# Nanobody substitutions against a goby S100-Z-like protein

The surface this nanobody covers is largely helical and rich in leucine, methionine and phenylalanine, with a lysine and loop glutamates supplying charge. It belongs to an S100-Z-like protein from gobies (Gobiidae).

Target sequence: MPKLAQGMATIKQVFDEYAKGDNQLSKAELSELLRKEFGMEPGQNAAADKMFNALDQDKSNSIDFKEFVTFVASLTLILNE

Starting nanobody: DVQLVESGGGLVQAGGSLRVSCAASGRTDDIFGMGWFRQAPGKEREFVAAIRFFVRKLYYADSVKGRFTISRDSAKNTVYLQMNSLKPEDTAVYYCAADVSPFSLNLRREEKYDYWGQGTQVTVSS

Co-folded model of the target and the binder:
């Protein structure tokens, strides 16, 4: 099984779990994802808003999968410093 | 608008300990990381330590690793620098800085920080 394809499938699966089938993450869904997948503390909800606005490149007021992959890439760089 | 106020500086003998604090106010929810820098007379300001808020990574300059500990009290919007085994070479003005960008890399570099405190003097006597 190719490792890259497996990694991308996992990223897609996580996205779909929180997007609830509309292929878009709302601010609330992103906040839930950050809390459950990254252990974000309750007092960081405004931080989730800031991350949402930085990721919402097309200003659609939602995060599509392309924008989510950008988020994952950014976190990967930070975690491997 | 983020305001940073350092406190806890003072005079301490070599081998002693001191804790400096940085209290953040204003738009504190915008902060994604905080760092400590120091400047001795006649020298360039240098990196000491940093902490990321979101992913909880810590960074230390080699010269302070094992002696200094950075920590955060998120309930008080305060970051601490516990300085143990102090040396005369640690004498400097210690500055707190805040990064409000969610995806900044290399928080050892001072240009990554958007807001700065006024500094607190730490003097280590022989």
């Amino acid at each position: 099984m190719p490792k890259l394809a497996q990694g991308m499938a996992t990223i897609k699966q996580v996205f779909d779990e929180y997007a609830k089938g509309d292929n878009q993450l709302s601010k609330a869904e992103l906040s839930e994802l950050l809390r459950k997948e990254f252990g974000m503390e309750p007092g960081q909800n405004a931080a989730a808003d800031k991350m949402f606005n930085a990721l919402d490149q097309d200003k659609s007021n939602s995060i599509d999968f392309k924008e989510f992959v950008t988020f994952v890439a950014s976190l990967t760089l930070i975690l491997n410093e | 608008d983020v305001q940073l106020v350092e406190s806890g500086g003072g005079l301490v003998q070599a081998g002693g300990s001191l804790r400096v604090s940085c209290a953040a106010s204003g738009r504190t929810d915008d902060i994604f990381g905080m760092g400590w820098f120091r400047q001795a007379p006649g020298k360039e300001r240098e990196f000491v330590a940093a902490i990321r808020f979101f992913v909880r990574k810590l960074y230390y300059a080699d010269s302070v690793k094992g002696r200094f500990t950075i920590s955060r009290d998120s309930a008080k919007n305060t970051v601490y620098l516990q300085m143990n085994s102090l040396k005369p070479e640690d004498t400097a003005v210690y500055y707190c800085a805040a990064d409000v960008s969610p995806f900044s890399l290399n928080l050892r570099r001072e240009e990554k920080y958007d807001y700065w405190g006024q500094g607190t003097q730490v003097t280590v006597s022989s």

All structures and binding outcomes here are computed, not measured. Numbering runs sequentially along each chain rather than following an antibody scheme. Each mutant is built on and compared with the reference, the best design so far.

## Arginine 52 to asparagine, leucine 58 to threonine, leucine 105 to isoleucine

This mutant is predicted to bind far less tightly than the reference, and its position on the target is uncertain. In the reference, Arg52 forms a salt bridge with target Glu81, Leu105 rests against target Leu77 and Ile78, and Leu58 makes no lasting contact. Lost charge or altered branching could be responsible.

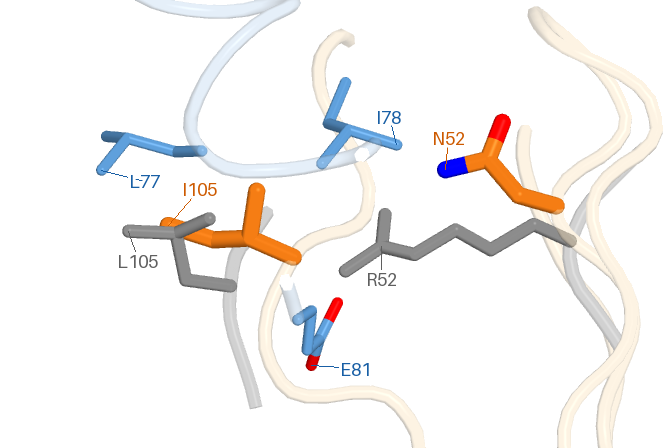
Leucine 105 to isoleucine and arginine 52 to asparagine, with old side chains gray, new ones orange and target Leu77, Ile78 and Glu81 blue. Only one of the repeated predictions is pictured each time, with dashes for its possible hydrogen bonds; a bond that most other predictions lack is treated as absent in the text.

## Arginine 27 to glutamine, arginine 56 to lysine

The predicted consequence is roughly preserved binding, so the reference stays. Gln27 removes a positive charge near target Lys50, while Lys56 gives up a salt bridge to target Glu41. These effects may be small or may cancel.

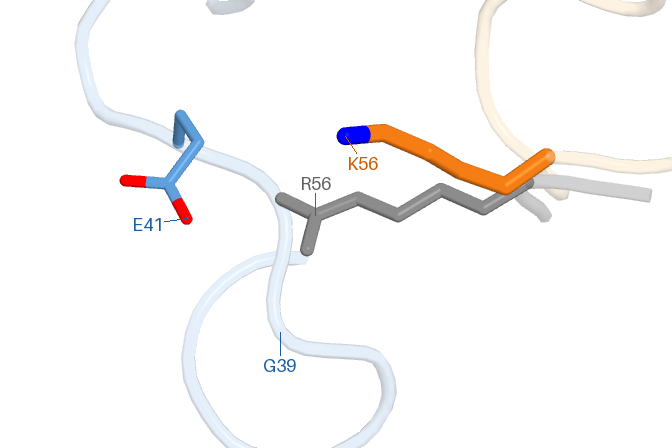
Arginine 56 to lysine, with target Gly39 and Glu41.

## Phenylalanine 32 to methionine, phenylalanine 54 to valine

With these substitutions, the target is expected to be bound better, and the mutant becomes the reference. Met32 retains contact with target Ala47, Lys50 and Met51. Val54 keeps target Leu34, Met40 and Met51, trading Phe38 and Leu75 for Ala47. The binder's Pro102 now reaches target Met51 and Ala54, suggesting that slimmer side chains let the loops settle closer.

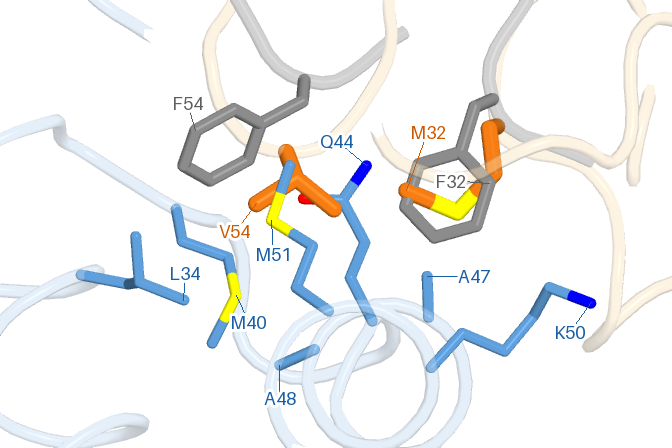
Phenylalanine 54 to valine and phenylalanine 32 to methionine, with target residues including Leu34, Met40 and Met51.

## Aspartate 29 to glutamate, tyrosine 59 to aspartate

If you make these substitutions, predicted binding stays about level, and the reference stands. Glu29 only grazes target Ala46, where aspartate packed, and Asp59 loses tyrosine's hydrogen bond to target Glu81. New hydrogen bonds from binder Asp30 and Arg72 to target Lys50 and Gln44, respectively, may compensate.

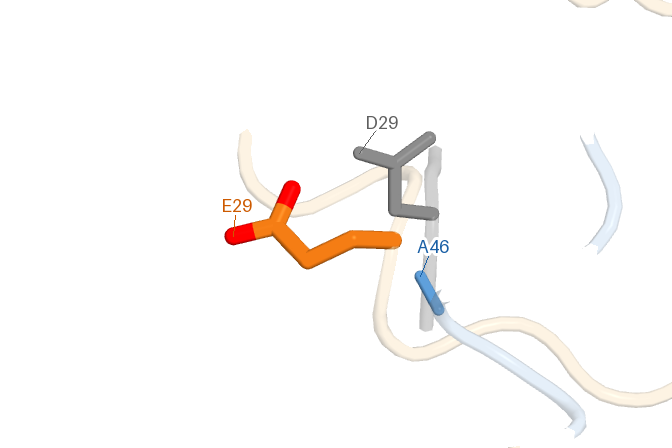
Aspartate 29 to glutamate, with target Ala46.

## Tyrosine 59 to histidine, serine 104 to arginine, leucine 105 to tyrosine

The modelled complex shows impaired binding. His59 preserves the bond to target Glu81, and Arg104, like serine, just brushes target Ile78. Tyr105 keeps target Leu77 but loses Ile78, a plausible though unisolated cause.

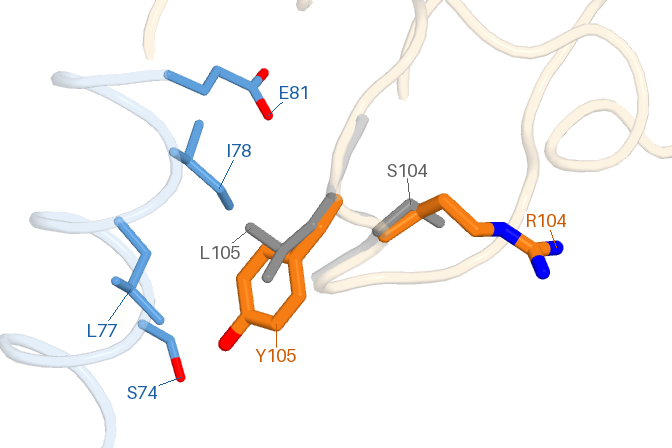
Leucine 105 to tyrosine and serine 104 to arginine, with target Ser74, Leu77, Ile78 and Glu81.

## Valine 54 to leucine, tyrosine 59 to arginine

This mutant is predicted to bind less tightly. Leu54 adds target Ala48 to valine's contacts, while Arg59 loses target Glu81 despite its complementary charge. Because the Asp59 mutant tolerated that loss, extra bulk at 54 is a reasonable suspect.

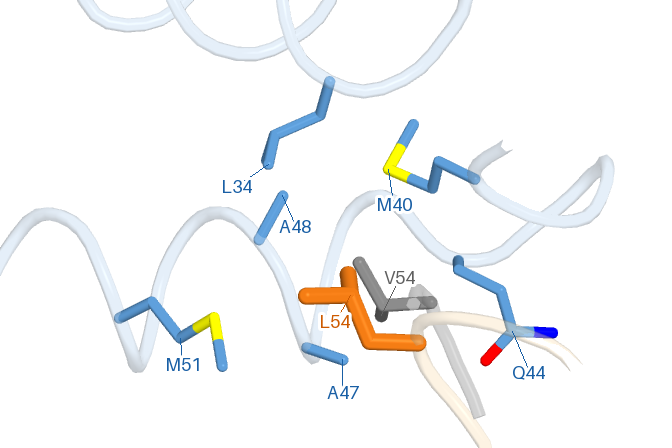
Valine 54 to leucine, with target residues including Leu34, Ala48 and Met51.

## Serine 104 to tyrosine

The computed consequence is greatly weakened binding, with no reliable placement on the target. Ser104 only skims target Ile78, so there is little contact to lose. An aromatic ring may instead crowd the interface or disturb the binder's CDR3 loop.

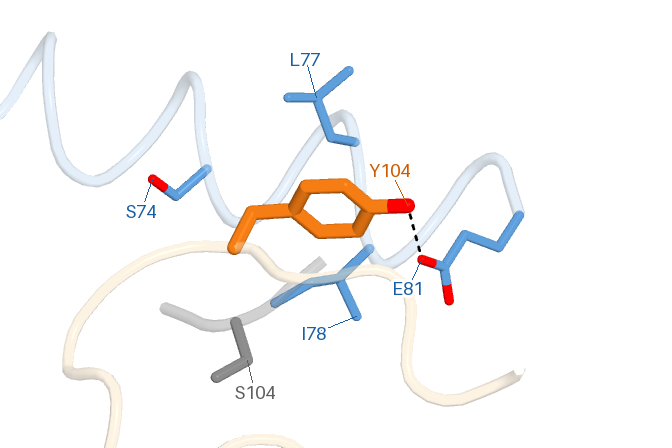
Serine 104 to tyrosine, with target Ser74, Leu77, Ile78 and Glu81.

## Phenylalanine 103 to tryptophan

After this substitution, the target is expected to be bound less well. Phe103 nestles among target Met51, Ala54, Leu55, Phe71 and Ser74. Tryptophan loses Ala54, adds Leu75 and Ile78, and hydrogen-bonds to Met51's backbone, but binder Val54 loses target Leu34. The larger ring may shift its neighbours.

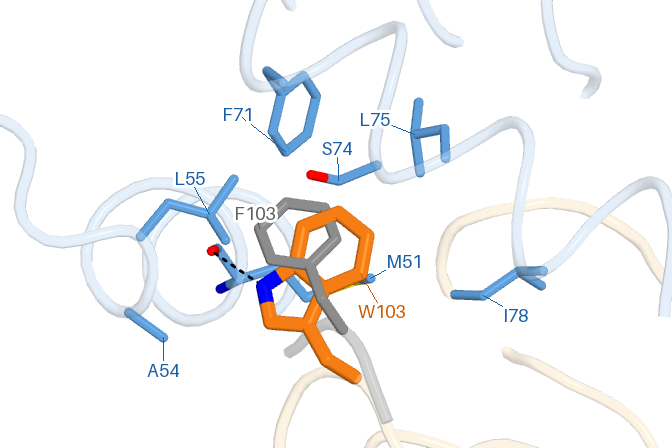
Phenylalanine 103 to tryptophan, with target residues including Met51, Leu55 and Phe71.

## Valine 100 to tyrosine, serine 104 to aspartate, asparagine 106 to aspartate

Make these substitutions and predicted binding goes up, giving a new reference. Positions 100 and 106 keep their backbone hydrogen bonds to target Lys50 and Glu81, respectively, and 104 still grazes target Ile78. Binder Asp30 gains contact with target Ala46 and a backbone bond with Lys50, while binder Arg52 loses its salt bridge. The benefit may be indirect and cannot be assigned to one substitution.

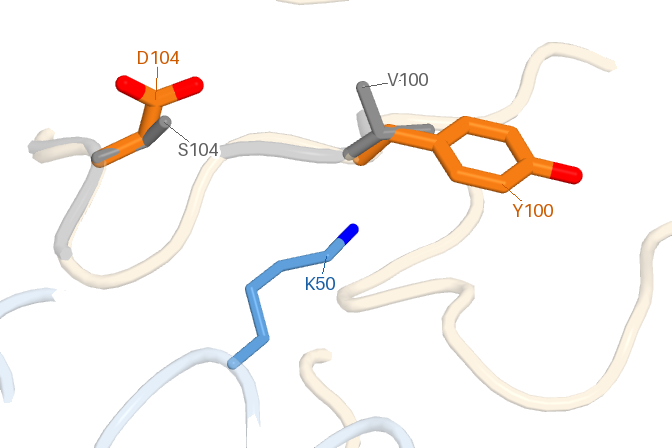
Valine 100 to tyrosine and serine 104 to aspartate, with target Lys50.

## Lysine 57 to asparagine, leucine 105 to asparagine

The modelled complex shows severely impaired binding. Asn57 shifts from target Ile78 to Leu79, and Asn105 abandons target Leu77, Ile78 and Glu81. New backbone bonds to target Gln44 and Glu41 apparently cannot compensate. A polar amide at 105 is probably a poor partner for that nonpolar patch.

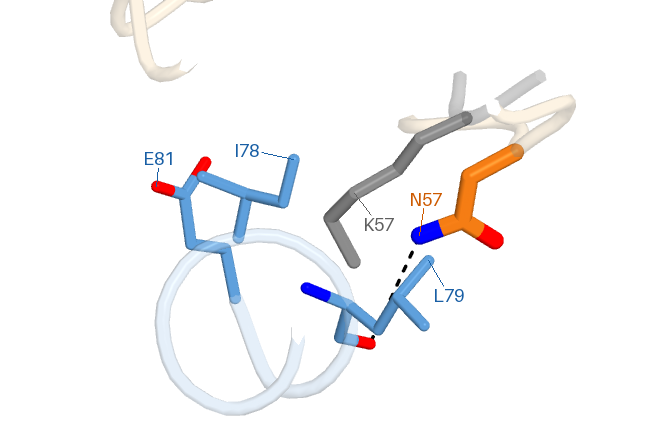
Lysine 57 to asparagine, with target Ile78, Leu79 and Glu81.

## Aspartate 29 to asparagine, valine 55 to aspartate

This mutant is predicted to bind far less tightly and finds no dependable orientation. In the reference, Asp29 touches target Ala46, and Val55 sits against target Phe38, Leu75 and Leu79. Burying a charge among those hydrophobic residues is the likelier problem.

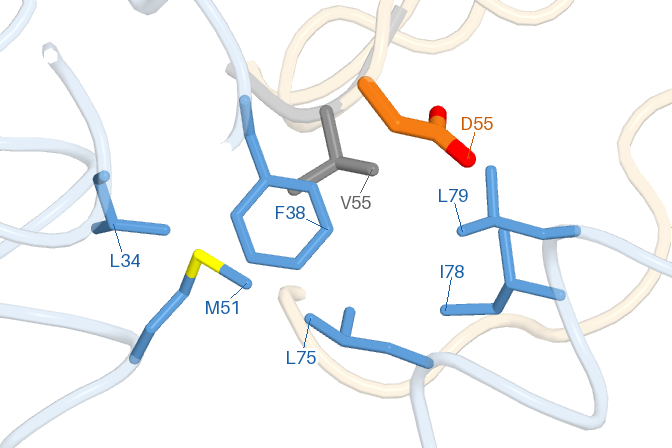
Valine 55 to aspartate, overlaid on the earlier design's pose, with target residues including Phe38, Leu75 and Leu79.

## Methionine 32 to phenylalanine, valine 54 to phenylalanine

The predicted consequence is much weaker binding. Phe32 touches the same residues as methionine. Phe54 reaches target Phe38 and Leu75 but leaves Gln44 and Ala47, while binder Val55 loses target Phe38, hinting at competition for space.

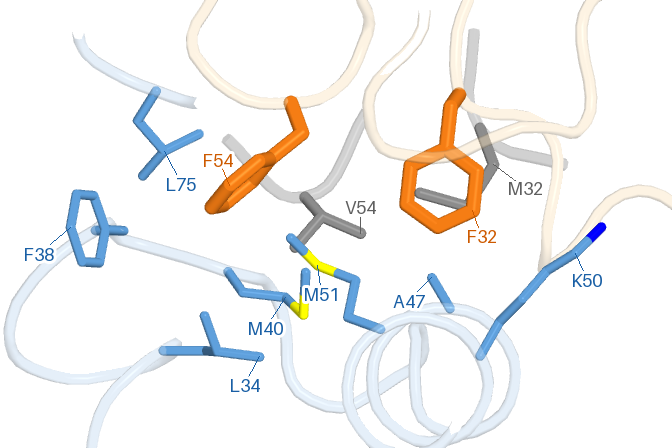
Valine 54 and methionine 32 to phenylalanine, with target residues including Phe38, Met51 and Leu75.

## Valine 54 to phenylalanine, tyrosine 100 to glutamate

Following these substitutions, the target is expected to be bound far worse. Glu100 retains the backbone bond to target Lys50, but Phe54 again takes over target Phe38 from binder Val55.

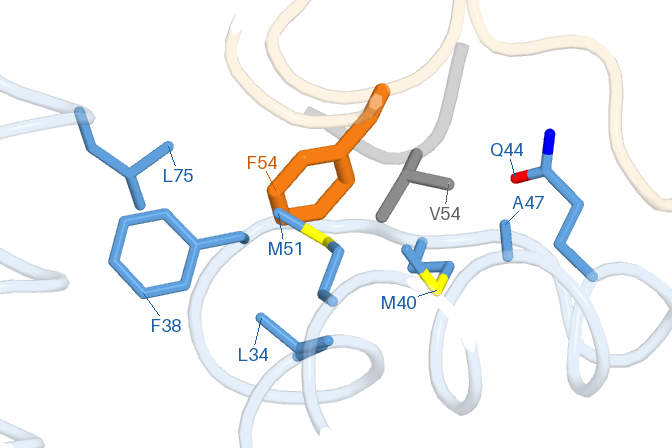
Valine 54 to phenylalanine, with target residues including Phe38, Gln44 and Ala47.

## Valine 54 to phenylalanine

If you make this substitution alone, predicted binding drops sharply, so it could account for the previous two outcomes. Phe54 contacts target Phe38 and Leu75, and binder Val55 loses both. The ring seems to displace its neighbour from the hydrophobic surface.

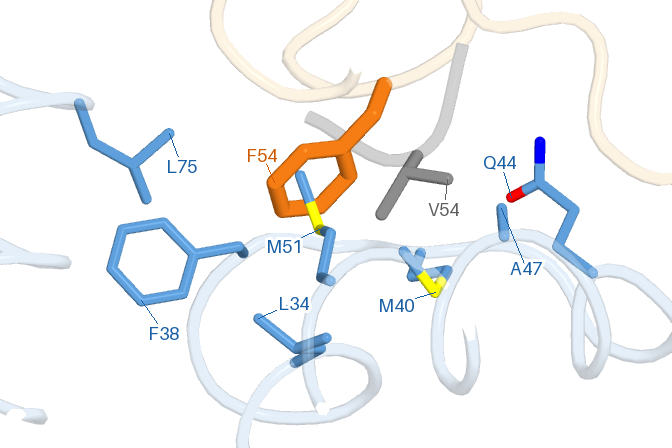
Valine 54 to phenylalanine, with target residues including Leu34, Phe38 and Leu75.

## Leucine 105 to phenylalanine

The modelled complex shows reduced binding. Phe105 keeps target Leu77 and Ile78 but loses Glu81, although binder Arg52 regains its salt bridge there. Shape appears to matter here as well as hydrophobicity.

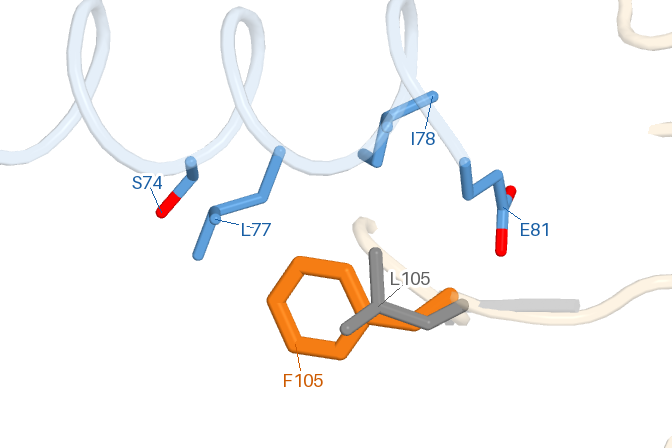
Leucine 105 to phenylalanine, with target Ser74, Leu77, Ile78 and Glu81.

## Aspartate 30 to asparagine, phenylalanine 53 to tryptophan, valine 54 to phenylalanine

This mutant is predicted to bind much less tightly. Asn30 loses the salt bridge and backbone bond with target Lys50, while position 53 goes from grazing target Gln44 to a backbone bond with it. Binder Val55 again loses target Phe38 and Leu75. Phe54 is damaging by itself, so the other effects remain unclear.

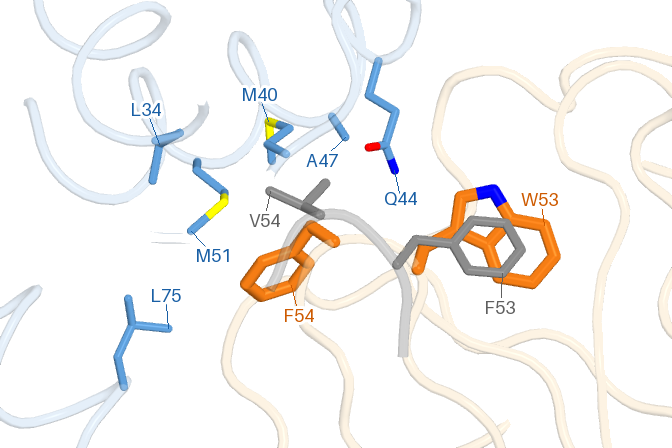
Valine 54 to phenylalanine and phenylalanine 53 to tryptophan, with target residues including Met40, Gln44 and Leu75.

## Glycine 33 to alanine

The computed consequence is strengthened binding, and this mutant becomes the reference. Neither residue makes lasting target contact. Binder Arg52 recovers its salt bridge with target Glu81, but it also did so in poorer mutants, so contacts do not explain the gain. Alanine may steady the CDR1 backbone.

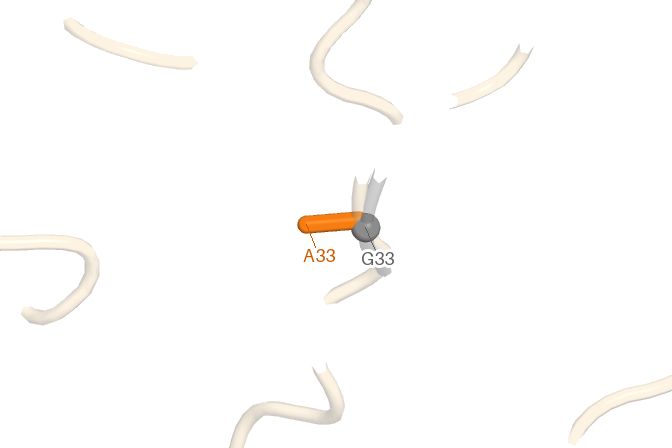
Glycine 33 to alanine, with no target residue close enough to draw.

## The final design and the target's preferences

The best design carries Met32, Ala33, Val54, Tyr100, Asp104 and Asp106. It is predicted to bind far better than the starting nanobody, with a confidently modelled interface.

Final nanobody: DVQLVESGGGLVQAGGSLRVSCAASGRTDDIMAMGWFRQAPGKEREFVAAIRFVVRKLYYADSVKGRFTISRDSAKNTVYLQMNSLKPEDTAVYYCAADYSPFDLDLRREEKYDYWGQGTQVTVSS

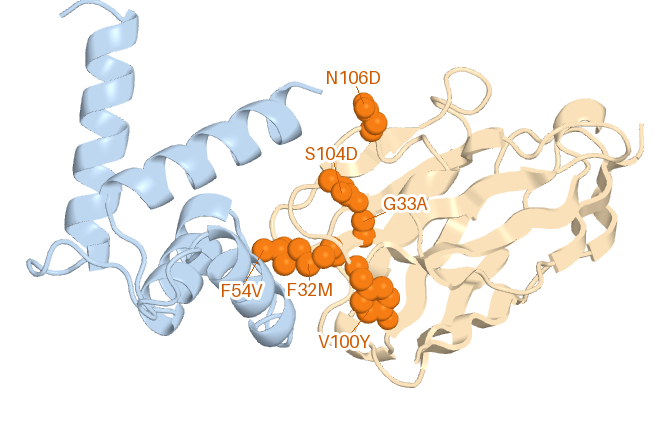
The final complex, with the target pale blue, the binder pale orange and side chains differing from the start as orange spheres.

The predictions favor closely fitted nonpolar side chains at the centre. Small valines at 54 and 55 share the surface around target Leu34, Phe38, Met40 and Leu75. Phe103 suits the pocket by target Leu55 and Phe71, and Leu105 suits target Leu77 and Ile78.

Around this core, binder Asp30 pairs with target Lys50 and binder Arg52 with target Glu81, though neither is tested alone. The contacts of Arg56 and Tyr59 appear more dispensable. Ala33 helps from outside the interface, while Met32, Tyr100, Asp104 and Asp106 are supported only in combination.

The predictions argue against phenylalanine at 54 or 105, tryptophan at 103 and tyrosine at 104, and less directly against charge at 55 or a polar residue at 105. On this target, a larger side chain tends to be a poor trade when it costs a neighbour its packing.